# Substitutions in a minibinder against MazF

The target was a cyanobacterial MazF, the toxin of the MazE–MazF toxin–antitoxin pair.

Target sequence: MQNYQPGSVILLKLPFSDAVTFKLRPVLLLLDTGDNDVIVARITSQITQTAFDVEIIEWQQAGLMRPSVVRLHKLNTVEKRLLERQLGTLQSNDWEKVRQHINQIWSSI

Starting binder, a helical protein of 73 residues: NALLDSLEAEFKALKKQSVKALKKLIKLFKKAQKRIKKAPLSKKDRRRGARIYFKIALTAVQVYLNSPEGLSQ

Here is the predicted structure of the unmutated complex.
């Protein structure tokens, strides 16, 4: 089993309601809980930015196919077995923006 | 709502210790997700539950990312 690092951009396997078909969605790994789960943030190419969104500037280098944002108000615990494949890792400038934005949101709550 | 009051109180106790309480925050995060999903909550309480869940999750991530291990990533 591959261990993923925080900052990894990973395809998450999401089952459809029929439980037979699945879709793959990019997520940003934020925390490995140390058991069967990780905490992730949703990544989306819909560029309707909110105060919780961080634009990924170097999206190609992170393995993404389109300009994308990280949605920091959409945090989920997911099972590691649903992580299908790593696309890449956020470049250091994009990752630091995520870290700083998390700290900013934290200070306001 | 008694469930949400209990979760919020537990979070407030852990938030005060957030630098040192990462494992407990993770446990609370998972408990909150499970119990809020199952509970028969009003629309108002669903919104309150979502805010509590988000605060716990964000706190756990923030504590990790600003720990020595998280900063070395």
């Amino acid at each position: 089993m591959q261990n993923y690092q925080p900052g990894s951009v990973i395809l998450l396997k999401l089952p459809f309601s029929d439980a037979v078909t699945f879709k793959l969605r990019p997520v940003l790994l934020l925390l490995d809980t140390g058991d069967n789960d990780v905490i992730v943030a949703r990544i989306t190419s819909q560029i309707t930015q909110t105060a919780f969104d961080v634009e990924i500037i170097e999206w190609q280098q992170a393995g993404l196919m389109r300009p994308s944002v990280v949605r920091l108000h959409k945090l989920n615990t997911v099972e590691k077995r649903l992580l299908e494949r790593q696309l890449g890792t956020l470049q250091s400038n994009d990752w630091e923006k995520v870290r700083q934005h998390i700290n900013q949101i934290w200070s306001s709550i | 709502n008694a469930l949400l009051d209990s979760l919020e109180a537990e979070f407030k106790a852990l938030k005060k210790q957030s630098v040192k309480a990462l494992k407990k925050l993770i446990k609370l995060f998972k408990k909150a997700q499970k119990r809020i999903k199952k509970a028969p909550l009003s629309k108002k309480d669903r919104r309150r539950g979502a805010r509590i869940y988000f605060k716990i999750a964000l706190t756990a991530v923030q504590v990790y990312l600003n720990s020595p291990e998280g900063l070395s990533q």

The site on the target combined strand residues, including L30, L31, D37, I39, L75 and T77, with a helix bearing W95, R99, I102, N103, I105 and W106, and with neighbouring loops. All structures and outcomes here were computed predictions rather than laboratory measurements. Each mutant was made from and compared with the current lead, initially the starting binder.

## L58→W

The complex with the L58→W mutant was predicted to be less tight than that with the current lead. In binder helix 3, L58 had packed against target I105, W106 and I109. Tryptophan reached target F52 and hydrogen-bonded to the L72 backbone but lost W106, while binder Q62 lost its contacts with target I102 and N103. The larger ring probably disturbed the surrounding fit.

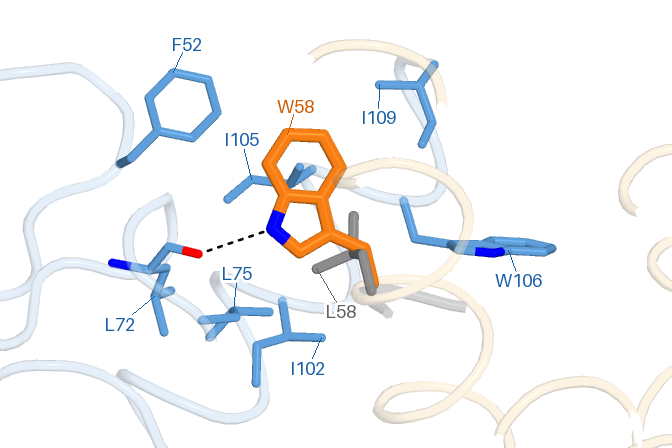
Binder L58→W, with the old side chain gray, the new one orange and target residues, including F52, L72 and W106, blue. In every panel, a dashed line is a polar contact in that particular model; the description keeps to bonds found in a majority of the models.

## L65→Y

With L65→Y, predicted affinity diminished. Both side chains at this helix 3 position touched target W95, but a backbone hydrogen bond to target R99 gave way to a bond with the target L30 backbone. Binder N66 also lost its bond to target N103. Accommodating the tyrosine may have shifted this end of the helix.

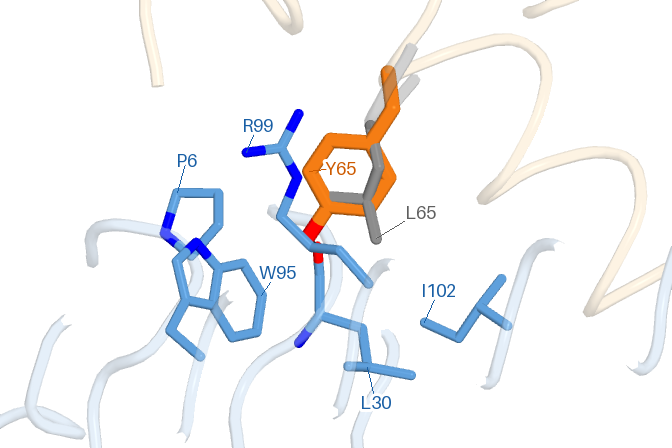
Binder L65→Y beside target L30, W95 and R99.

## K55→F

K55→F brought essentially no change in modelled binding. Lysine and phenylalanine both rested against target I109 from helix 3, suggesting that the hydrocarbon stem of lysine already supplied the useful contact.

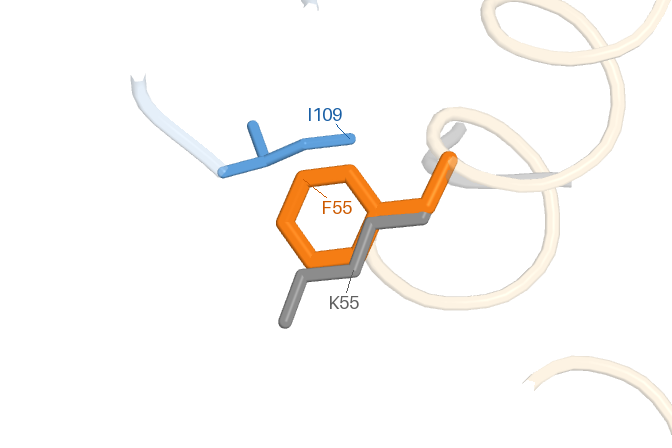
Binder K55→F beside target I109.

## Q62→N

Carrying Q62→N, the binder was expected to bind like the current lead. The shorter amide in helix 3 still hydrogen-bonded to target N103 and touched W106. Its contact with target I102 disappeared, as did the bond from binder N66 to target N103, at no evident cost.

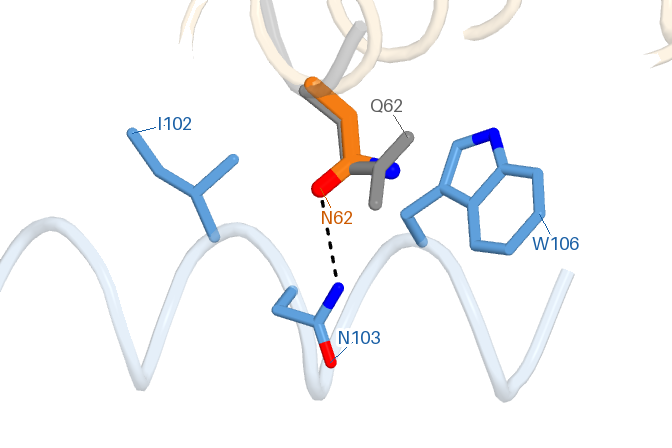
Binder Q62→N with target I102, N103 and W106.

## L58→W, V61→I and Q62→V

Together, L58→W, V61→I and Q62→V greatly weakened predicted binding. The original helix 3 residues had covered a hydrophobic patch that included target L30, I39, I102 and W106. The mutant could not be placed reliably, so its contacts were unknown. L58→W had been unfavorable alone, and valine could not reproduce the side-chain hydrogen bond of binder Q62, but their shares of the loss were unresolved.

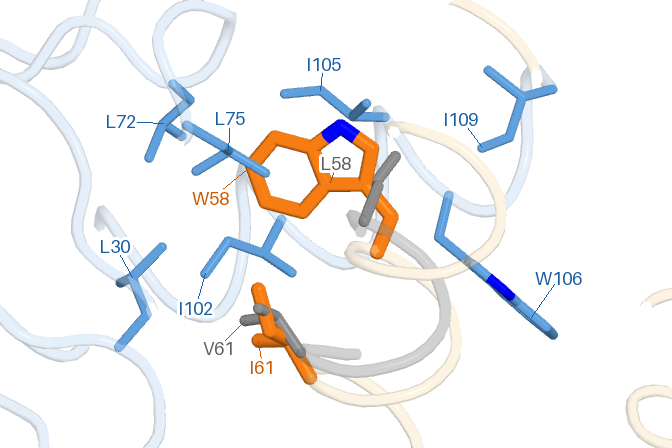
Binder L58→W and V61→I near target L30, L75, I105 and W106.

## L58→K, L65→F and Q73→N

The complex containing L58→K, L65→F and Q73→N was predicted to be far less tight. The replaced residues had touched target W106, W95 and P6, respectively, and no dependable binding arrangement emerged for the mutant. Burying a charge at binder position 58 was a plausible cause, although it was not tested alone.

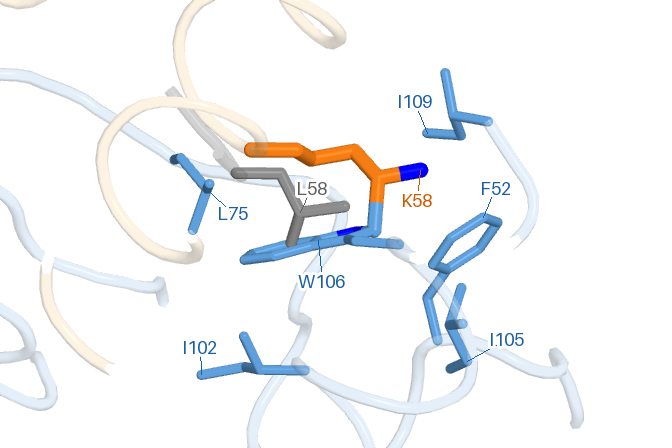
Binder L58→K among target F52, I105, W106 and I109.

## G70→R

With G70→R, computed affinity was retained. Glycine in binder helix 4 had only grazed target R99, and arginine only grazed target P6, as befitted a peripheral position. The starting binder remained the current lead.

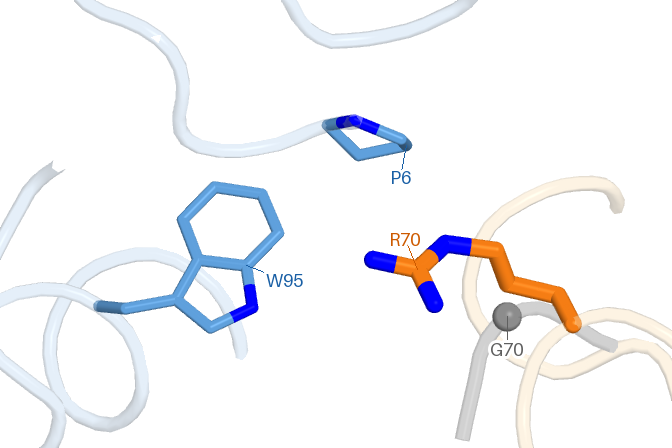
Binder G70→R near target P6 and W95.

## S18→G

S18→G gave a better predicted binder, which became the current lead. Neither residue at this binder loop position made a lasting contact with the target, so the contacts did not explain the gain. Glycine permits backbone angles unfavorable to other residues and may have relaxed the loop.

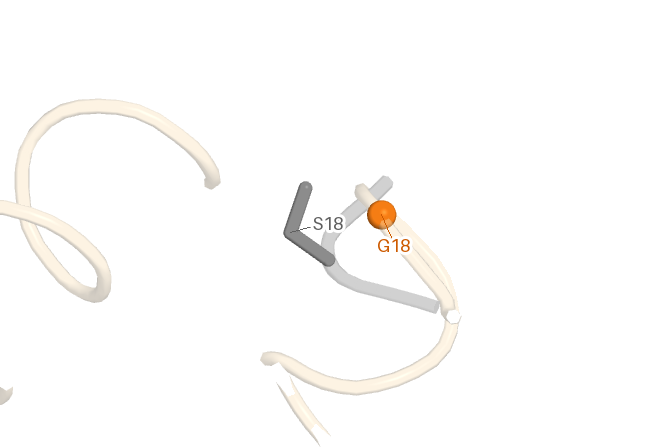
Binder S18→G, with the old binder overlaid on the new pose and no target residue near enough to draw.

## K30→R

Carrying K30→R, the binder was modelled to bind much like the current lead. Both residues, projecting from helix 2, formed salt bridges with target D35 and D37 and a hydrogen bond with T33. Either positive side chain apparently suited this acidic patch, and lysine stayed.

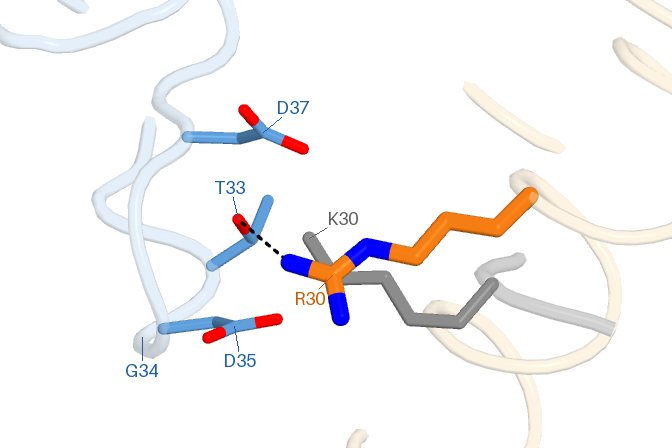
Binder K30→R facing target T33, D35 and D37.

## K30→D, Q33→S and L58→Y

The combination of K30→D, Q33→S and L58→Y sharply weakened computed binding. Aspartate lost the salt bridges to target D35 and D37, which probably repelled it, and serine lost a glancing contact with target T77. Tyrosine kept the packing of leucine while adding target I102 and a hydrogen bond to the L72 backbone. Charge reversal and extra bulk could both have contributed.

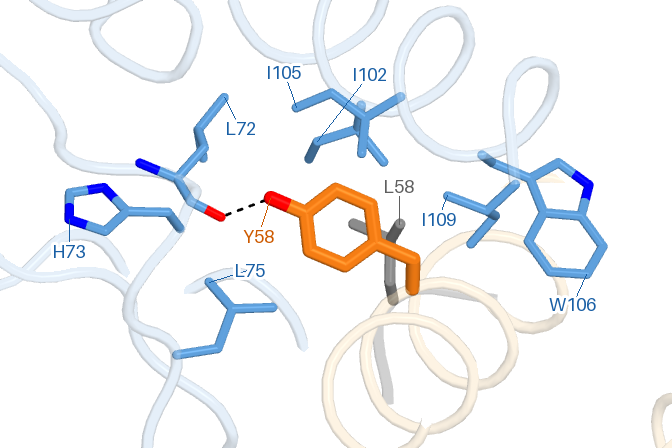
Binder L58→Y among target L72, L75, I102, I105 and W106.

## F29→A

The complex with the F29→A mutant was predicted to be far tighter, and this mutant became the current lead. Phenylalanine in helix 2 had packed against target I39 and T77, whereas alanine scarcely reached T77. However, binder Q33 now packed against target T77 and hydrogen-bonded to its backbone, and binder Y53 packed against target L75.

The ring had probably kept its neighbours from settling onto the target strands. The improvement came despite the loss of hydrogen bonds from binder K15 and K30 to target I109 and T33, respectively.

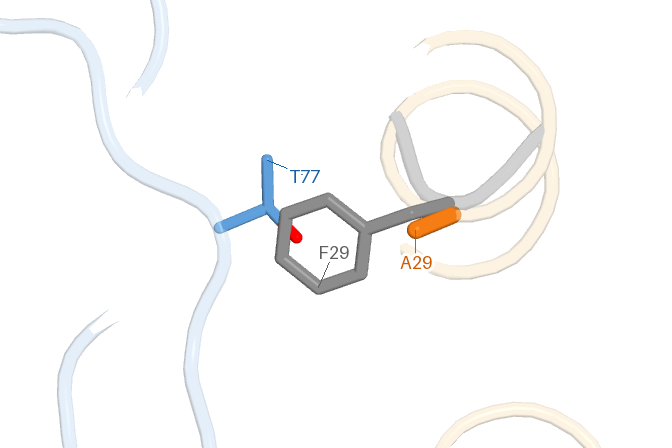
Binder F29→A beside target T77, with the old binder overlaid on the new pose.

## L71→D

After L71→D, predicted affinity stayed about level, and the substitution was not kept. Both residues in helix 4 merely brushed target R99, so the added negative charge apparently found no useful salt bridge.

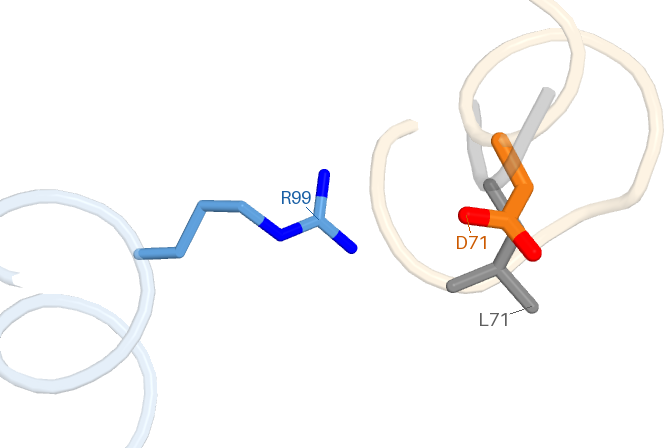
Binder L71→D near target R99.

## L22→Y, I26→A and V63→F

L22→Y, I26→A and V63→F produced a better predicted binder, and all three were carried forward. In helix 2, tyrosine lay against target L31 and T33, which leucine had hardly reached, while alanine gave up the firmer contact of isoleucine with L31. In helix 3, phenylalanine met target W106, where valine had had no consistent partner. Binder K23 also gained target T33, and binder Q62 regained target I102 and its hydrogen bond to N103.

The larger and smaller side chains, one helical turn apart at positions 22 and 26, may have complemented each other, but no substitution could be credited alone.

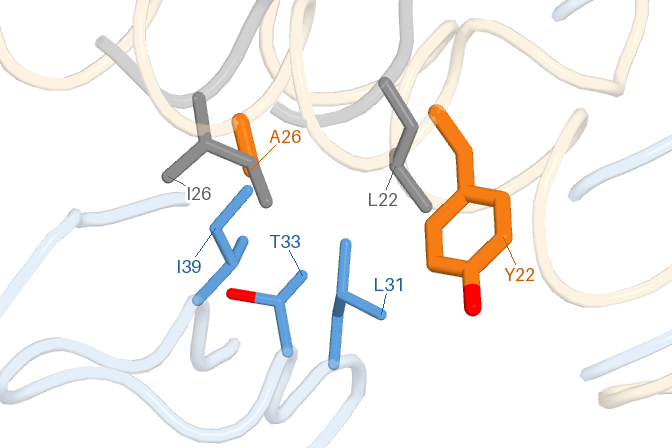
Binder L22→Y and I26→A with target L31, T33 and I39.

## A29→N, Q62→M and Y64→L

Carrying A29→N, Q62→M and Y64→L, the binder was expected to bind far worse than the current lead. Asparagine gained a hydrogen bond to target T77, but methionine lost target I102 and the bond to N103, and leucine lost target P6. Binder Y22 and F63 also lost their packing against target L31 and W106, respectively. Renewed crowding at position 29 may have compounded these losses.

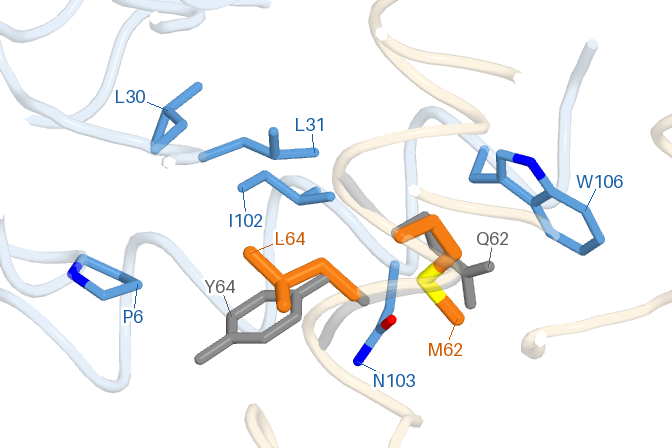
Binder Q62→M and Y64→L with target P6, L31, N103 and W106.

## K30→R, K55→Q and Q62→R

K30→R, K55→Q and Q62→R left predicted binding essentially unchanged and were not kept. Binder R30 preserved the salt bridge to target D37, binder Q55 still touched target I109, and binder R62 hydrogen-bonded to target N103 while resting on W106. Each seemed to perform the main job of its predecessor.

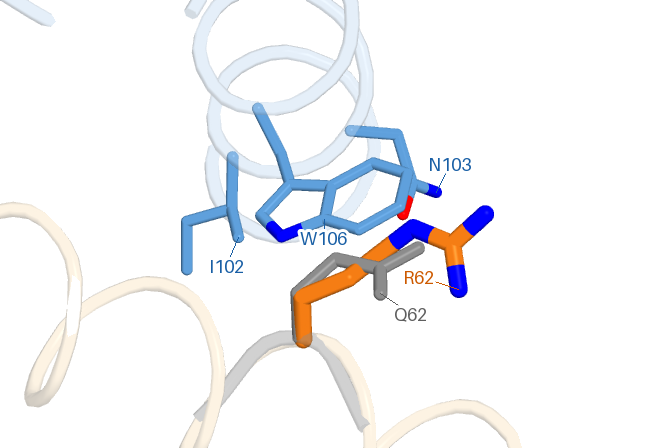
Binder Q62→R beside target I102, N103 and W106.

## L65→F

The L65→F complex was computed to be about as tight as that of the current lead, so leucine stayed. Phenylalanine kept the packing against target W95, R99 and I102, though not the backbone hydrogen bond to R99. This suggested that the earlier penalty for tyrosine came from its hydroxyl rather than its ring, although the two were tested in different leads.

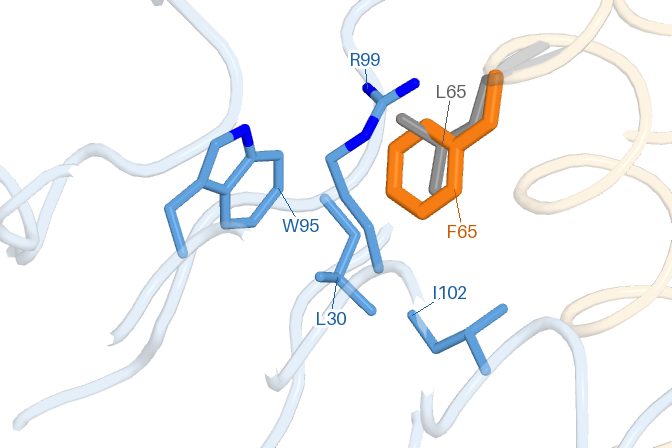
Binder L65→F among target L30, W95, R99 and I102.

## Y22→Q, Q62→D and L71→V

With Y22→Q, Q62→D and L71→V, modelled affinity fell. Glutamine lost the packing of tyrosine against target L31 and T33. Aspartate still hydrogen-bonded to target N103 but no longer packed against it or I102, while valine remained at the fringe of target R99. Reduced packing at binder positions 22 and 62 was a likely cause, though the effects were not separated.

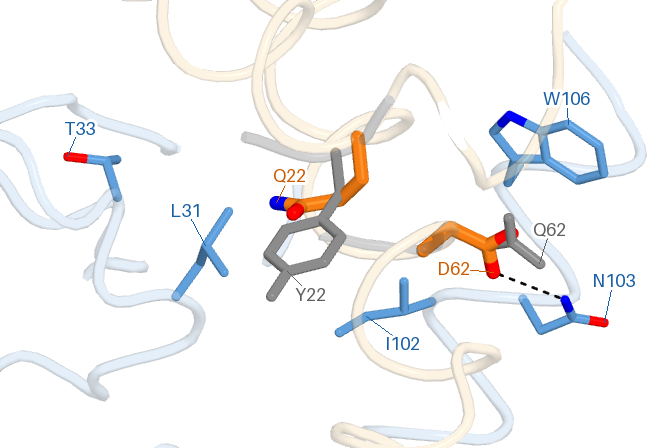
Binder Q62→D and Y22→Q with target L31, T33, I102, N103 and W106.

## The final design and the preferences of the target

The best design carried S18→G, L22→Y, I26→A, F29→A and V63→F. It had a confidently modelled interface and was predicted to bind far better than the starting binder.

Final sequence: NALLDSLEAEFKALKKQGVKAYKKLAKLAKKAQKRIKKAPLSKKDRRRGARIYFKIALTAVQFYLNSPEGLSQ

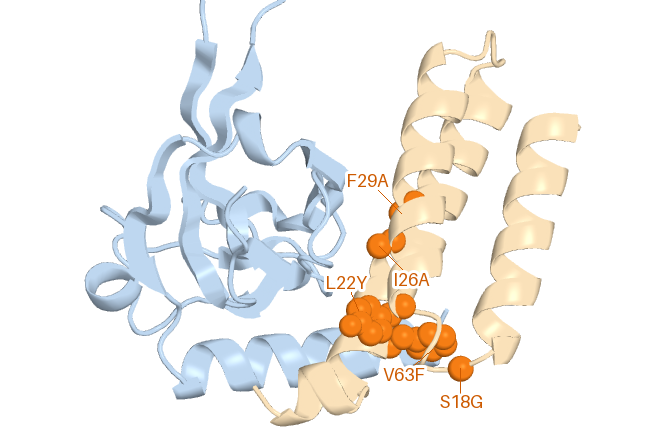
The final complex, with the target pale blue, the binder pale orange and side chains that differ from the start as orange spheres.

The predictions favored a hydrophobic face on binder helix 3, with F54, A57, L58 and V61 covering target L30, I39, L75, I105 and W106. Leucine was preferred at binder position 58, and leucine or phenylalanine at 65. Position 62 accepted glutamine, asparagine or, in combination, arginine, all able to donate a hydrogen bond to target N103. Binder positions 55, 70 and 71 were tolerant.

On binder helix 2, the predictions favored a small residue at 29, apparently letting Q33 and nearby Y53 engage the target strands, and a positive charge at 30 opposite target D37. They also favored glycine at loop position 18 and, as a set, aromatic residues at 22 and 63 with alanine at 26. They argued against a large ring at 29 or 58 and tyrosine at 65. Less certainly, because the evidence came from combined substitutions, they disfavored a charge at 58, an acid at 30, and a nonpolar or acidic residue at 62.